Interviewer: The target is a BON domain-containing protein from the Terrabacteria group: MKHYEIIIKGHIDWRRADWFAGLEITQLPDGKSLLSGEVADQAALHGILNRVRDMGLPLLSVKQKE

The starting antibody Fv, numbered sequentially along each chain, is: VH: EVQLVESGGGLVQPGGSLRLSCAASGFTDDFYPMHWVRQAPGKGLEWVASIIPKYGNTYYADSVKGRFTISADTSKNTAYLQMNSLRAEDTAVYYCAREEGPFSPSGYFAYWGQGTLVTVSS VL: DIQMTQSPSSLSASVGDRVTITCRASQSIGDYLAWYQQKPGKAPKLLIYSATTLQSGVPSRFSGSRSGTDFTLTISSLQPEDFATYYCQQDYGTKGPNITFGQGTKVEIK

Structure prediction before any mutation:
């Protein structure tokens, strides 16, 4: 598993962790949201990114952290 | 019909431990957050902890962080509150509560159990 | 930390009276406010959510309103079964729940 930080445009309620495989949701200034947490593999990562796309949420960045 | 039933309350000495249970029935989905809210005798309501059962995301009030652990067993539709290092200030009726659903307005407790009394007394 | 200041702490009123209870948030919380009724020995019951929306099964004599950070619960015509303590609750959180309750208002019927 690797730690990821995904930033999207829009505020999402913390309960939506159920849509993003349990990633923690933090509402940021400027109307953005941070999705953060452990992601099992590349397939899981792309599954999360596809969910962002399907919901029409603009993707701003994806970063892998140590 | 959604029902929430708490158990596990009782009398305990300061520094002791208790484990509370909240048995839930009538849920068709385990994505709904489960919450513990407490009320000291003659006092108001205080949020304690929350969990998203499916993924295990947990959240705590500052007053209990490090001492209490919320958990869930989705196969039993049950949430738990493990309370360690108990203090007199933790004396309260402990309610479990749940929001209406994943697509309803959130942050509001539509369902409550009957409560279970925890008394911490030296 | 968001504080909810509820007033009055208690009141007495007659059946049929209009009763008004207020909560003030220490900062903007949008419409993330709920009202609960609690009778002695019972769990709280949700009355109003999203500041103004009546919960299903709650009598229409209950209503909620907002003006900035001031929130009001109104009982248009007090009934004997409305003897209870009322709490406001906010959940304006940027990371997980950030839940606080007002200290409560006890409504006594004369």
């Amino acid at each position: 598993m690797k730690h990821y930080e995904i930033i999207i445009k829009g505020h999402i309620d913390w309960r939506r962790a159920d849509w993003f495989a349990g990633l923690e949701i933090t509402q940021l200034p400027d109307g953005k949201s941070l999705l953060s947490g452990e992601v099992a593999d590349q397939a899981a990562l792309h599954g999360i990114l596809n969910r962002v796309r399907d919901m029409g949420l603009p993707l701003l960045s994806v970063k892998q952290k140590e | 019909e959604v029902q929430l039933v708490e158990s596990g309350g009782g009398l305990v000495q300061p520094g002791g431990s208790l484990r509370l249970s909240c048995a839930a029935s009538g849920f068709t989905d385990d994505f709904y957050p489960m919450h513990w809210v407490r009320q000291a005798p003659g006092k108001g309501l205080e949020w304690v902890a929350s969990i998203i059962p499916k993924y295990g995301n947990t959240y705590y009030a500052d007053s209990v962080k490090g001492r209490f652990t919320i958990s869930a067993d989705t196969s039993k539709n049950t949430a738990y509150l493990q309370m360690n290092s108990l203090r007199a200030e933790d004396t309260a009726v402990y309610y479990c509560a749940r929001e209406e659903g994943p697509f309803s307005p959130s942050g509001y407790f539509a369902y409550w159990g009957q409560g279970t009394l925890v008394t911490v007394s030296s | 930390d968001i504080q909810m200041t509820q007033s009055p702490s208690s009141l007495s009123a007659s059946v049929g009276d209009r009763v008004t209870i207020t909560c003030r948030a220490s900062q903007s919380i949008g419409d993330y406010l709920a009202w609960y009724q609690q009778k002695p020995g019972k769990a709280p019951k949700l009355l109003i959510y999203s500041a103004t929306t009546l919960q299903s099964g709650v009598p229409s004599r209950f209503s909620g309103s907002r003006s900035g950070t001031d929130f009001t619960l109104t009982i248009s015509s007090l009934q004997p079964e409305d003897f209870a303590t009322y709490y406001c609750q906010q959940d304006y959180g940027t990371k997980g729940p950030n839940i606080t309750f007002g200290q409560g208002t006890k409504v006594e019927i004369k």

Designer: All structures and shifts in binding here come from prediction, not measurement.

Interviewer: What does VH Pro102Ser + Pro105Arg do?

Designer: VH Pro102 makes a backbone hydrogen bond to target Arg16, while Pro105 has no steady contact. The variant is superior by the score and becomes the reference. Neither new residue holds the target, but VH Phe103 now packs against Arg16, so the loop may settle differently.

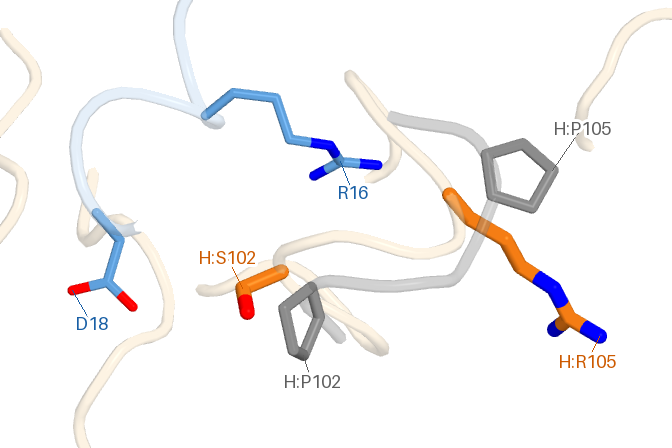
VH Pro102Ser + Pro105Arg near target Arg16 and Asp18, with old side chains gray, new ones orange and target residues blue. Here and below, any dashes link polar atoms that lie close in one sampled model; the text counts only contacts that most of the models share.

Interviewer: And VH Tyr59Leu + VL Asp91Asn?

Designer: VH Tyr59 lies against target Trp14 and Glu24, hydrogen-bonding to the latter; VL Asp91 forms a salt bridge with target Arg15. The calculation strongly disfavors this pair. No reliable pose emerges, perhaps because a hydroxyl and a charge disappear together.

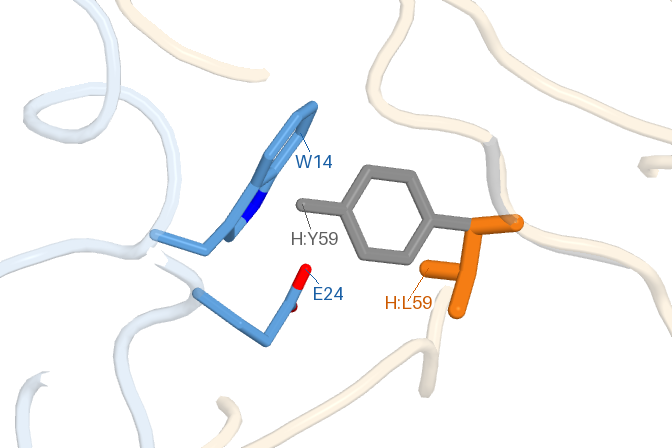
VH Tyr59Leu, laid onto the reference pose, with target Trp14 and Glu24.

Interviewer: How about VH Asn57Gln + VL Gly96Thr?

Designer: VH Asn57 hydrogen-bonds to target Glu24 and the Gly22 backbone; VL Gly96 grazes target Trp14 and Ile25. Affinity is expected to fall sharply. The binding mode is uncertain, but a longer amide could overshoot its partners, and threonine could strain the loop.

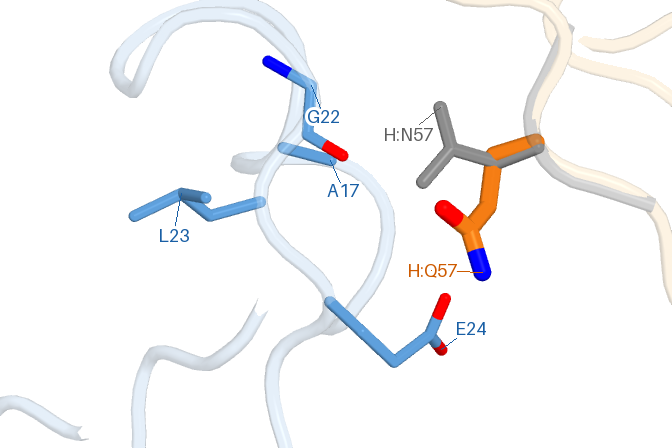
VH Asn57Gln, laid onto the reference pose, with target Ala17, Gly22, Leu23 and Glu24.

Interviewer: What happens with VH Ser102Pro + VL Tyr32Lys?

Designer: Neither old residue touches the target steadily. The pair is predicted to stabilize the complex and is carried forward. The restored proline and the lysine make no steady contacts either, so contacts don't explain the gain.

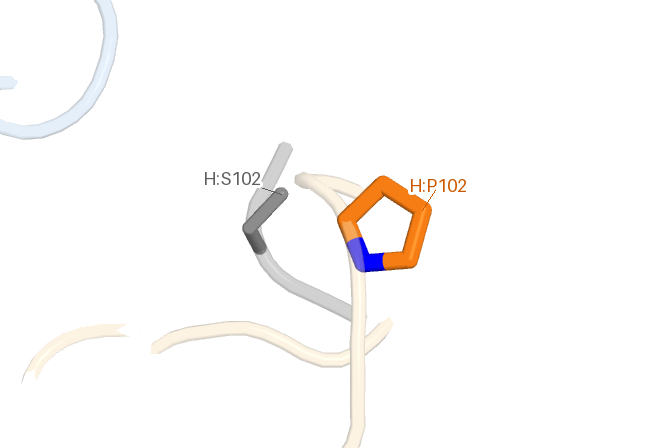
VH Ser102Pro, with no target residue close enough to draw.

Interviewer: And VH Ile52Leu + Phe103Asn?

Designer: VH Ile52 rests on target Trp14, and VH Phe103 on target Arg15 and Arg16. The calculation favors this variant, making it the reference. Leu52 reaches both Trp14 and Arg15, while Asn103 lets go. VH Asn57 gains packing on target Gly22, though VH Phe31 loses target Asp18 and VH Pro33 loses Trp14. Leucine's branching may fit the helix better, but neither change is tested alone.

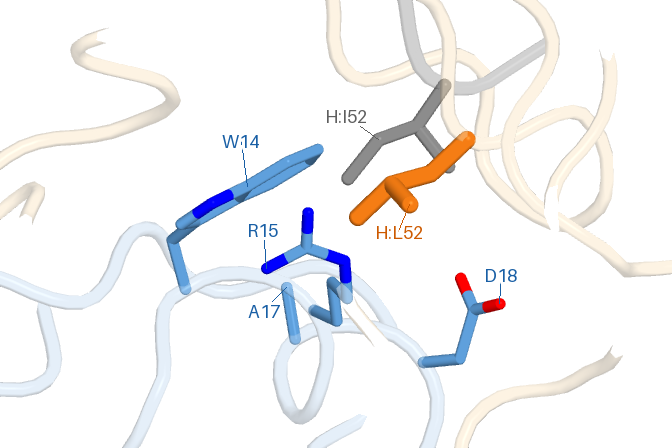
VH Ile52Leu with target Trp14, Arg15, Ala17 and Asp18.

Interviewer: What of VH Tyr55Phe + VL Gly96Ser?

Designer: VH Tyr55 covers target Asp18, Ala21 and Gly22; VL Gly96 brushes target Trp14 and Ile25. The result is far inferior by the score. Phe55 keeps that packing, but Ser96 has no steady contact and VL Thr94 stops packing on target Gln27. Either the hydroxyl or glycine's flexibility may matter.

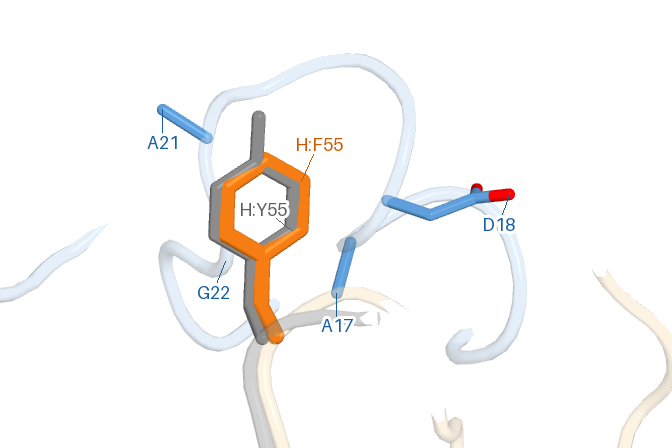
VH Tyr55Phe with target Ala17, Asp18, Ala21 and Gly22.

Interviewer: How does VH Leu52Ile + Asn57Arg fare?

Designer: VH Leu52 contacts target Trp14 and Arg15; VH Asn57 bonds to target Gly22 and Glu24. This is predicted to destabilize the complex greatly. Ile52 loses Arg15. Arg57 keeps the Gly22 bond but merely packs against Glu24, which VH Tyr59 releases. Despite its complementary charge, arginine seems to disrupt the bonding around Glu24.

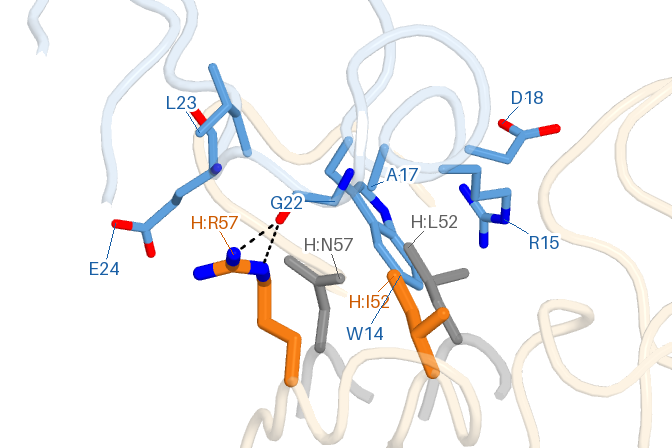
VH Leu52Ile + Asn57Arg with target Trp14, Arg15, Asp18, Gly22 and Glu24.

Interviewer: And VH Leu52His + Ser106Tyr?

Designer: VH Leu52 spans target Trp14 and Arg15, and VH Ser106 skims Arg15. A large reduction in affinity is expected. His52 packs on Arg15 and bonds to its backbone but leaves Trp14, while Tyr106 only grazes Arg15 and target Asp13. The polar bond may not repay the lost hydrophobic contact.

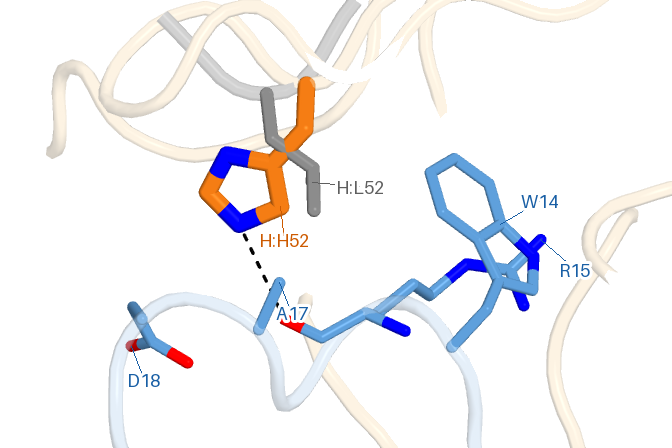
VH Leu52His with target Trp14, Arg15, Ala17 and Asp18.

Interviewer: What about VH Glu99Tyr + VL Thr94Tyr?

Designer: VH Glu99 packs and forms a salt bridge with target Arg15; VL Thr94 packs on target Gln27, with a bond between their backbones. The variant is heavily disfavored by the calculation. Tyr99 trades the salt bridge for a hydrogen bond, and Tyr94 retains only the backbone bond. Losing the charge pair probably contributes.

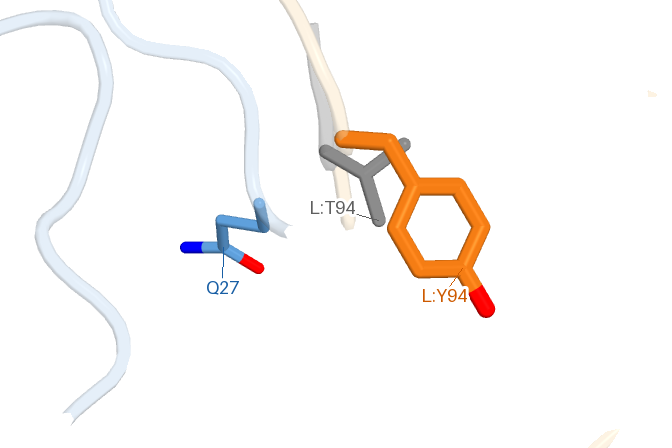
VL Thr94Tyr with target Gln27.

Interviewer: And VH Tyr59Glu + Ser106Arg?

Designer: VH Tyr59 engages target Trp14 and Glu24; VH Ser106 just reaches target Arg15. By the score, this is much inferior. There is no trustworthy pose, but each change could bring like charges together, glutamate by Glu24 and arginine by Arg15.

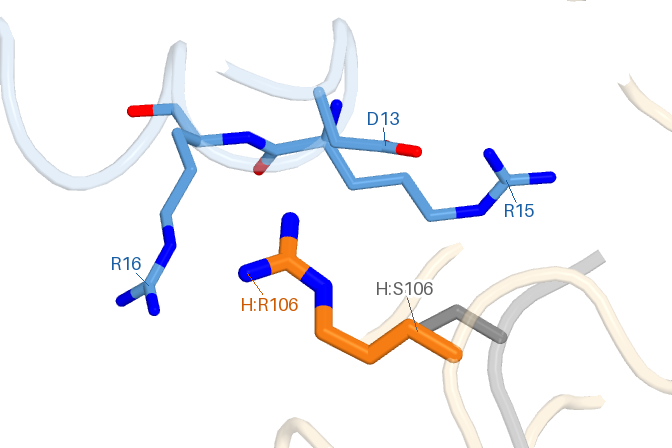
VH Ser106Arg with target Asp13, Arg15 and Arg16.

Interviewer: How about VH Leu52Phe + Ser106Phe?

Designer: VH Leu52 sits against target Trp14 and Arg15, with VH Ser106 at the edge of Arg15. Severe destabilization of the complex is predicted. The antibody cannot be placed with confidence; two added rings may crowd the helix.

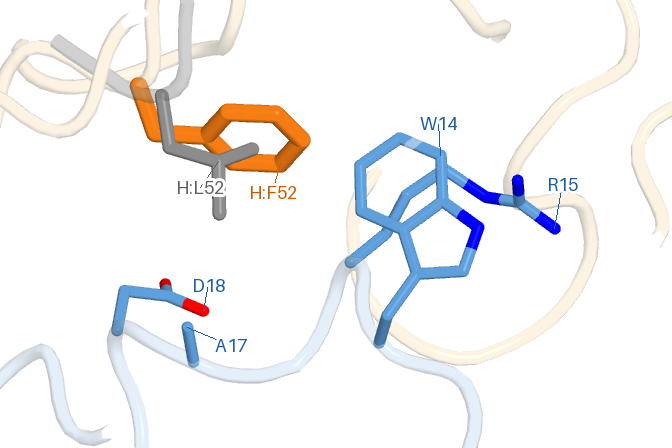
VH Leu52Phe with target Trp14, Arg15, Ala17 and Asp18.

Interviewer: What does VH Tyr55Asn + VL Pro97Val do?

Designer: VH Tyr55 lies across target Asp18, Ala21 and Gly22, and VL Pro97 meets target Trp14. The pair is expected to reduce affinity substantially. With the pose unresolved, I can only suspect the loss of tyrosine's broad surface or proline's rigidity.

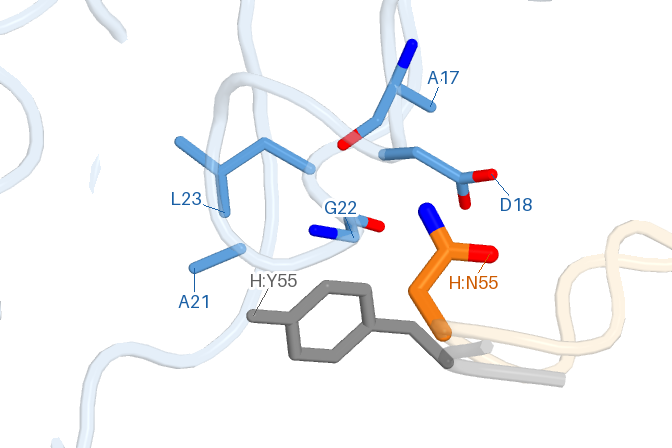
VH Tyr55Asn, laid onto the reference pose, with target Ala17, Asp18, Ala21, Gly22 and Leu23.

Interviewer: And VH Tyr55Phe + Asn57Arg together?

Designer: VH Tyr55 covers target Asp18, Ala21 and Gly22, beside VH Asn57's bonds to Gly22 and target Glu24. The calculation disfavors this by a wide margin. Phe55 preserves the packing, but Arg57 and VH Tyr59 again lack bonds to Glu24. VL Lys95 gains a salt bridge there, apparently without compensating.

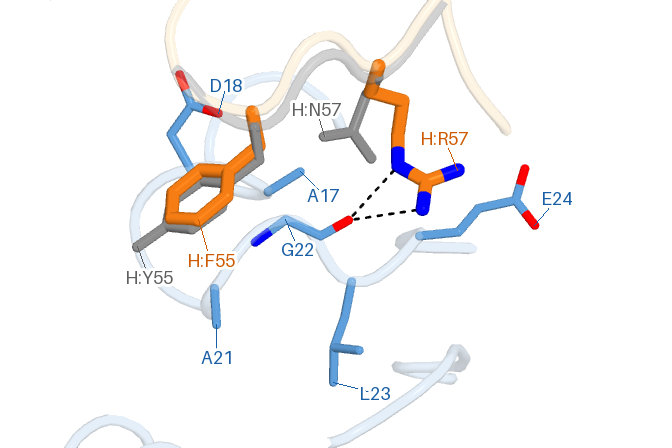
VH Tyr55Phe + Asn57Arg with target Asp18, Ala21, Gly22 and Glu24.

Interviewer: What happens with VH Tyr59Lys + Gly107Ser?

Designer: VH Tyr59 bridges target Trp14 and Glu24; VH Gly107 lightly touches target Arg15. The variant is inferior by the score. Lys59 finds no steady partner, and VH Asn57 loses its Glu24 bond. Ser107 and the VH Ser106 backbone bond to Arg15, but VL Asp91's salt bridge goes. The new bonds seem a poor exchange.

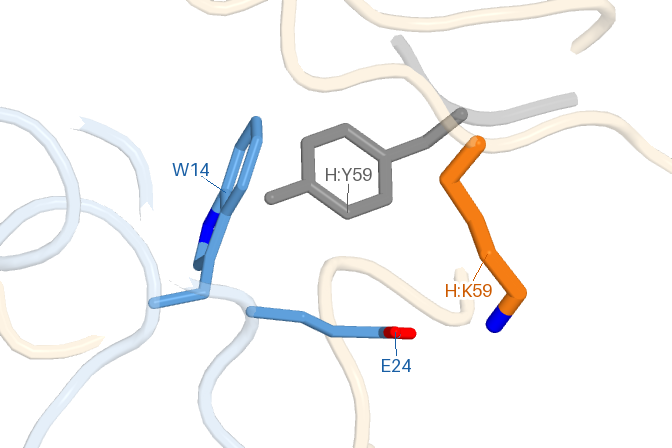
VH Tyr59Lys with target Trp14 and Glu24.

Interviewer: And VH Glu99Ile + Gly107Arg?

Designer: VH Glu99 pairs with target Arg15, which VH Gly107 grazes. This is predicted to destabilize the complex markedly. Ile99 hardly reaches Arg15. Arg107 gains a salt bridge with target Asp13 and a backbone bond to Arg15, yet puts positive charge beside that arginine just as an acidic partner vanishes, a likely cost.

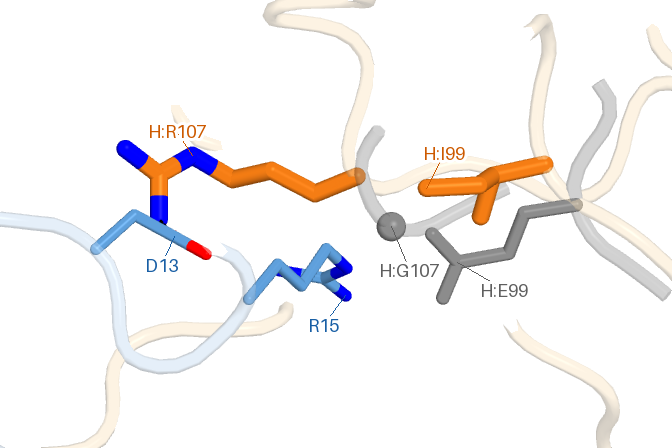
VH Glu99Ile + Gly107Arg with target Asp13 and Arg15.

Interviewer: How does VH Leu52Ile + Tyr55Trp compare?

Designer: VH Leu52 touches target Trp14 and Arg15; VH Tyr55 touches target Asp18, Ala21 and Gly22. Lower affinity is expected. Trp55 covers the same residues, while Ile52 again loses Arg15. That fits a preference for leucine, though the larger ring could share responsibility.

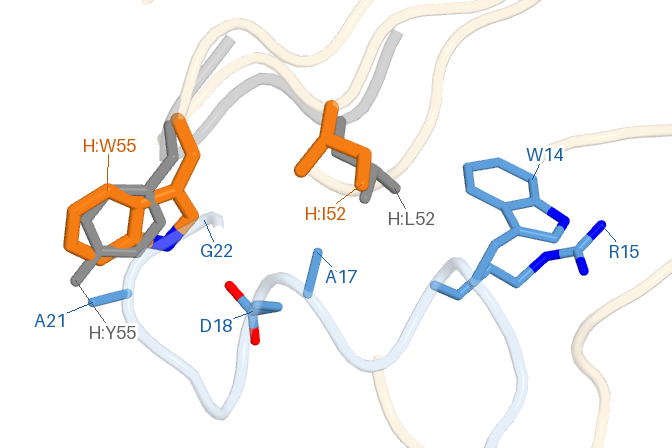
VH Leu52Ile + Tyr55Trp with target Trp14, Arg15, Asp18, Ala21 and Gly22.

Interviewer: And VH Tyr55Asn + VL Asp91Ser?

Designer: VH Tyr55 spans target Asp18, Ala21 and Gly22, and VL Asp91 pairs with target Arg15. The score rates this far inferior. Asn55 reaches only Gly22, Ser91 has no steady contact, and VH Tyr59 releases target Glu24. Both smaller side chains probably give up useful grip.

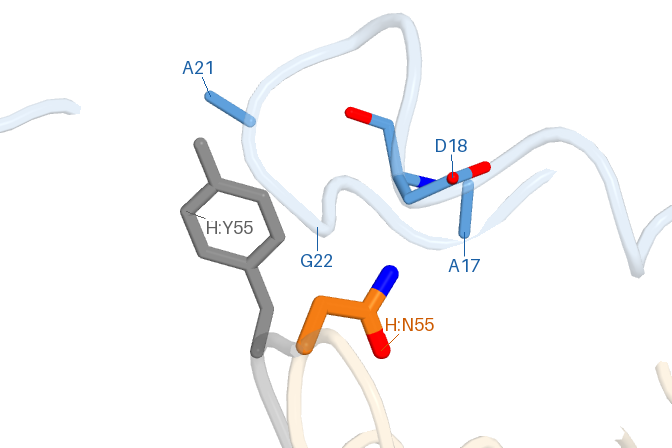
VH Tyr55Asn with target Ala17, Asp18, Ala21 and Gly22.

Interviewer: Which design is best overall?

Designer: The one carrying VH Ile52Leu + Phe103Asn + Pro105Arg + VL Tyr32Lys, with VH Pro102 restored. It is far superior to the start by the score, and its predicted interface is moderately confident.

Its sequence is: VH: EVQLVESGGGLVQPGGSLRLSCAASGFTDDFYPMHWVRQAPGKGLEWVASILPKYGNTYYADSVKGRFTISADTSKNTAYLQMNSLRAEDTAVYYCAREEGPNSRSGYFAYWGQGTLVTVSS VL: DIQMTQSPSSLSASVGDRVTITCRASQSIGDKLAWYQQKPGKAPKLLIYSATTLQSGVPSRFSGSRSGTDFTLTISSLQPEDFATYYCQQDYGTKGPNITFGQGTKVEIK

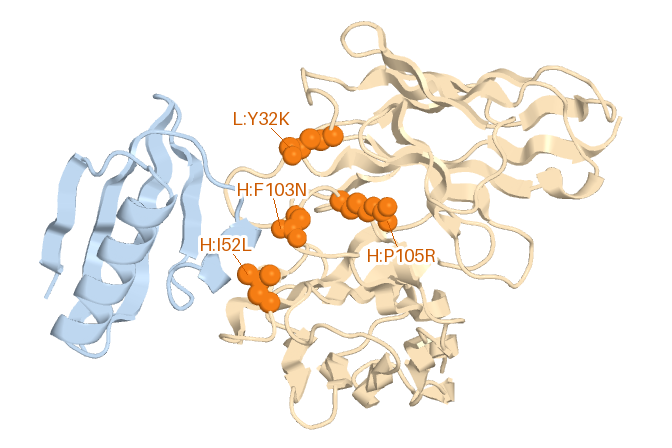
The final complex, with the target pale blue, the binder pale orange and side chains differing from the start as orange spheres.

Interviewer: What does this target want from a binder?

Designer: Changes come in pairs, so individual preferences are inferences. The predictions favor two acids, VH Glu99 and VL Asp91, at target Arg15. They favor close packing around target Trp14 by VH His35, Leu52 and Tyr59 and VL Pro97, with leucine also reaching Arg15. VH Tyr55 suits the patch of target Asp18, Ala21 and Gly22, while VH Asn57 and Tyr59 supply neutral hydrogen bonds to target Glu24. VL Thr94 and Lys95 hold the target strand at Gln27 and Thr26, with VL Gly96 best left alone.

The predictions argue against removing either acid, putting rings at VH 52 or bulk at VH 106, adding positive charge beside Arg15, and replacing Glu24's neutral partners with charged side chains.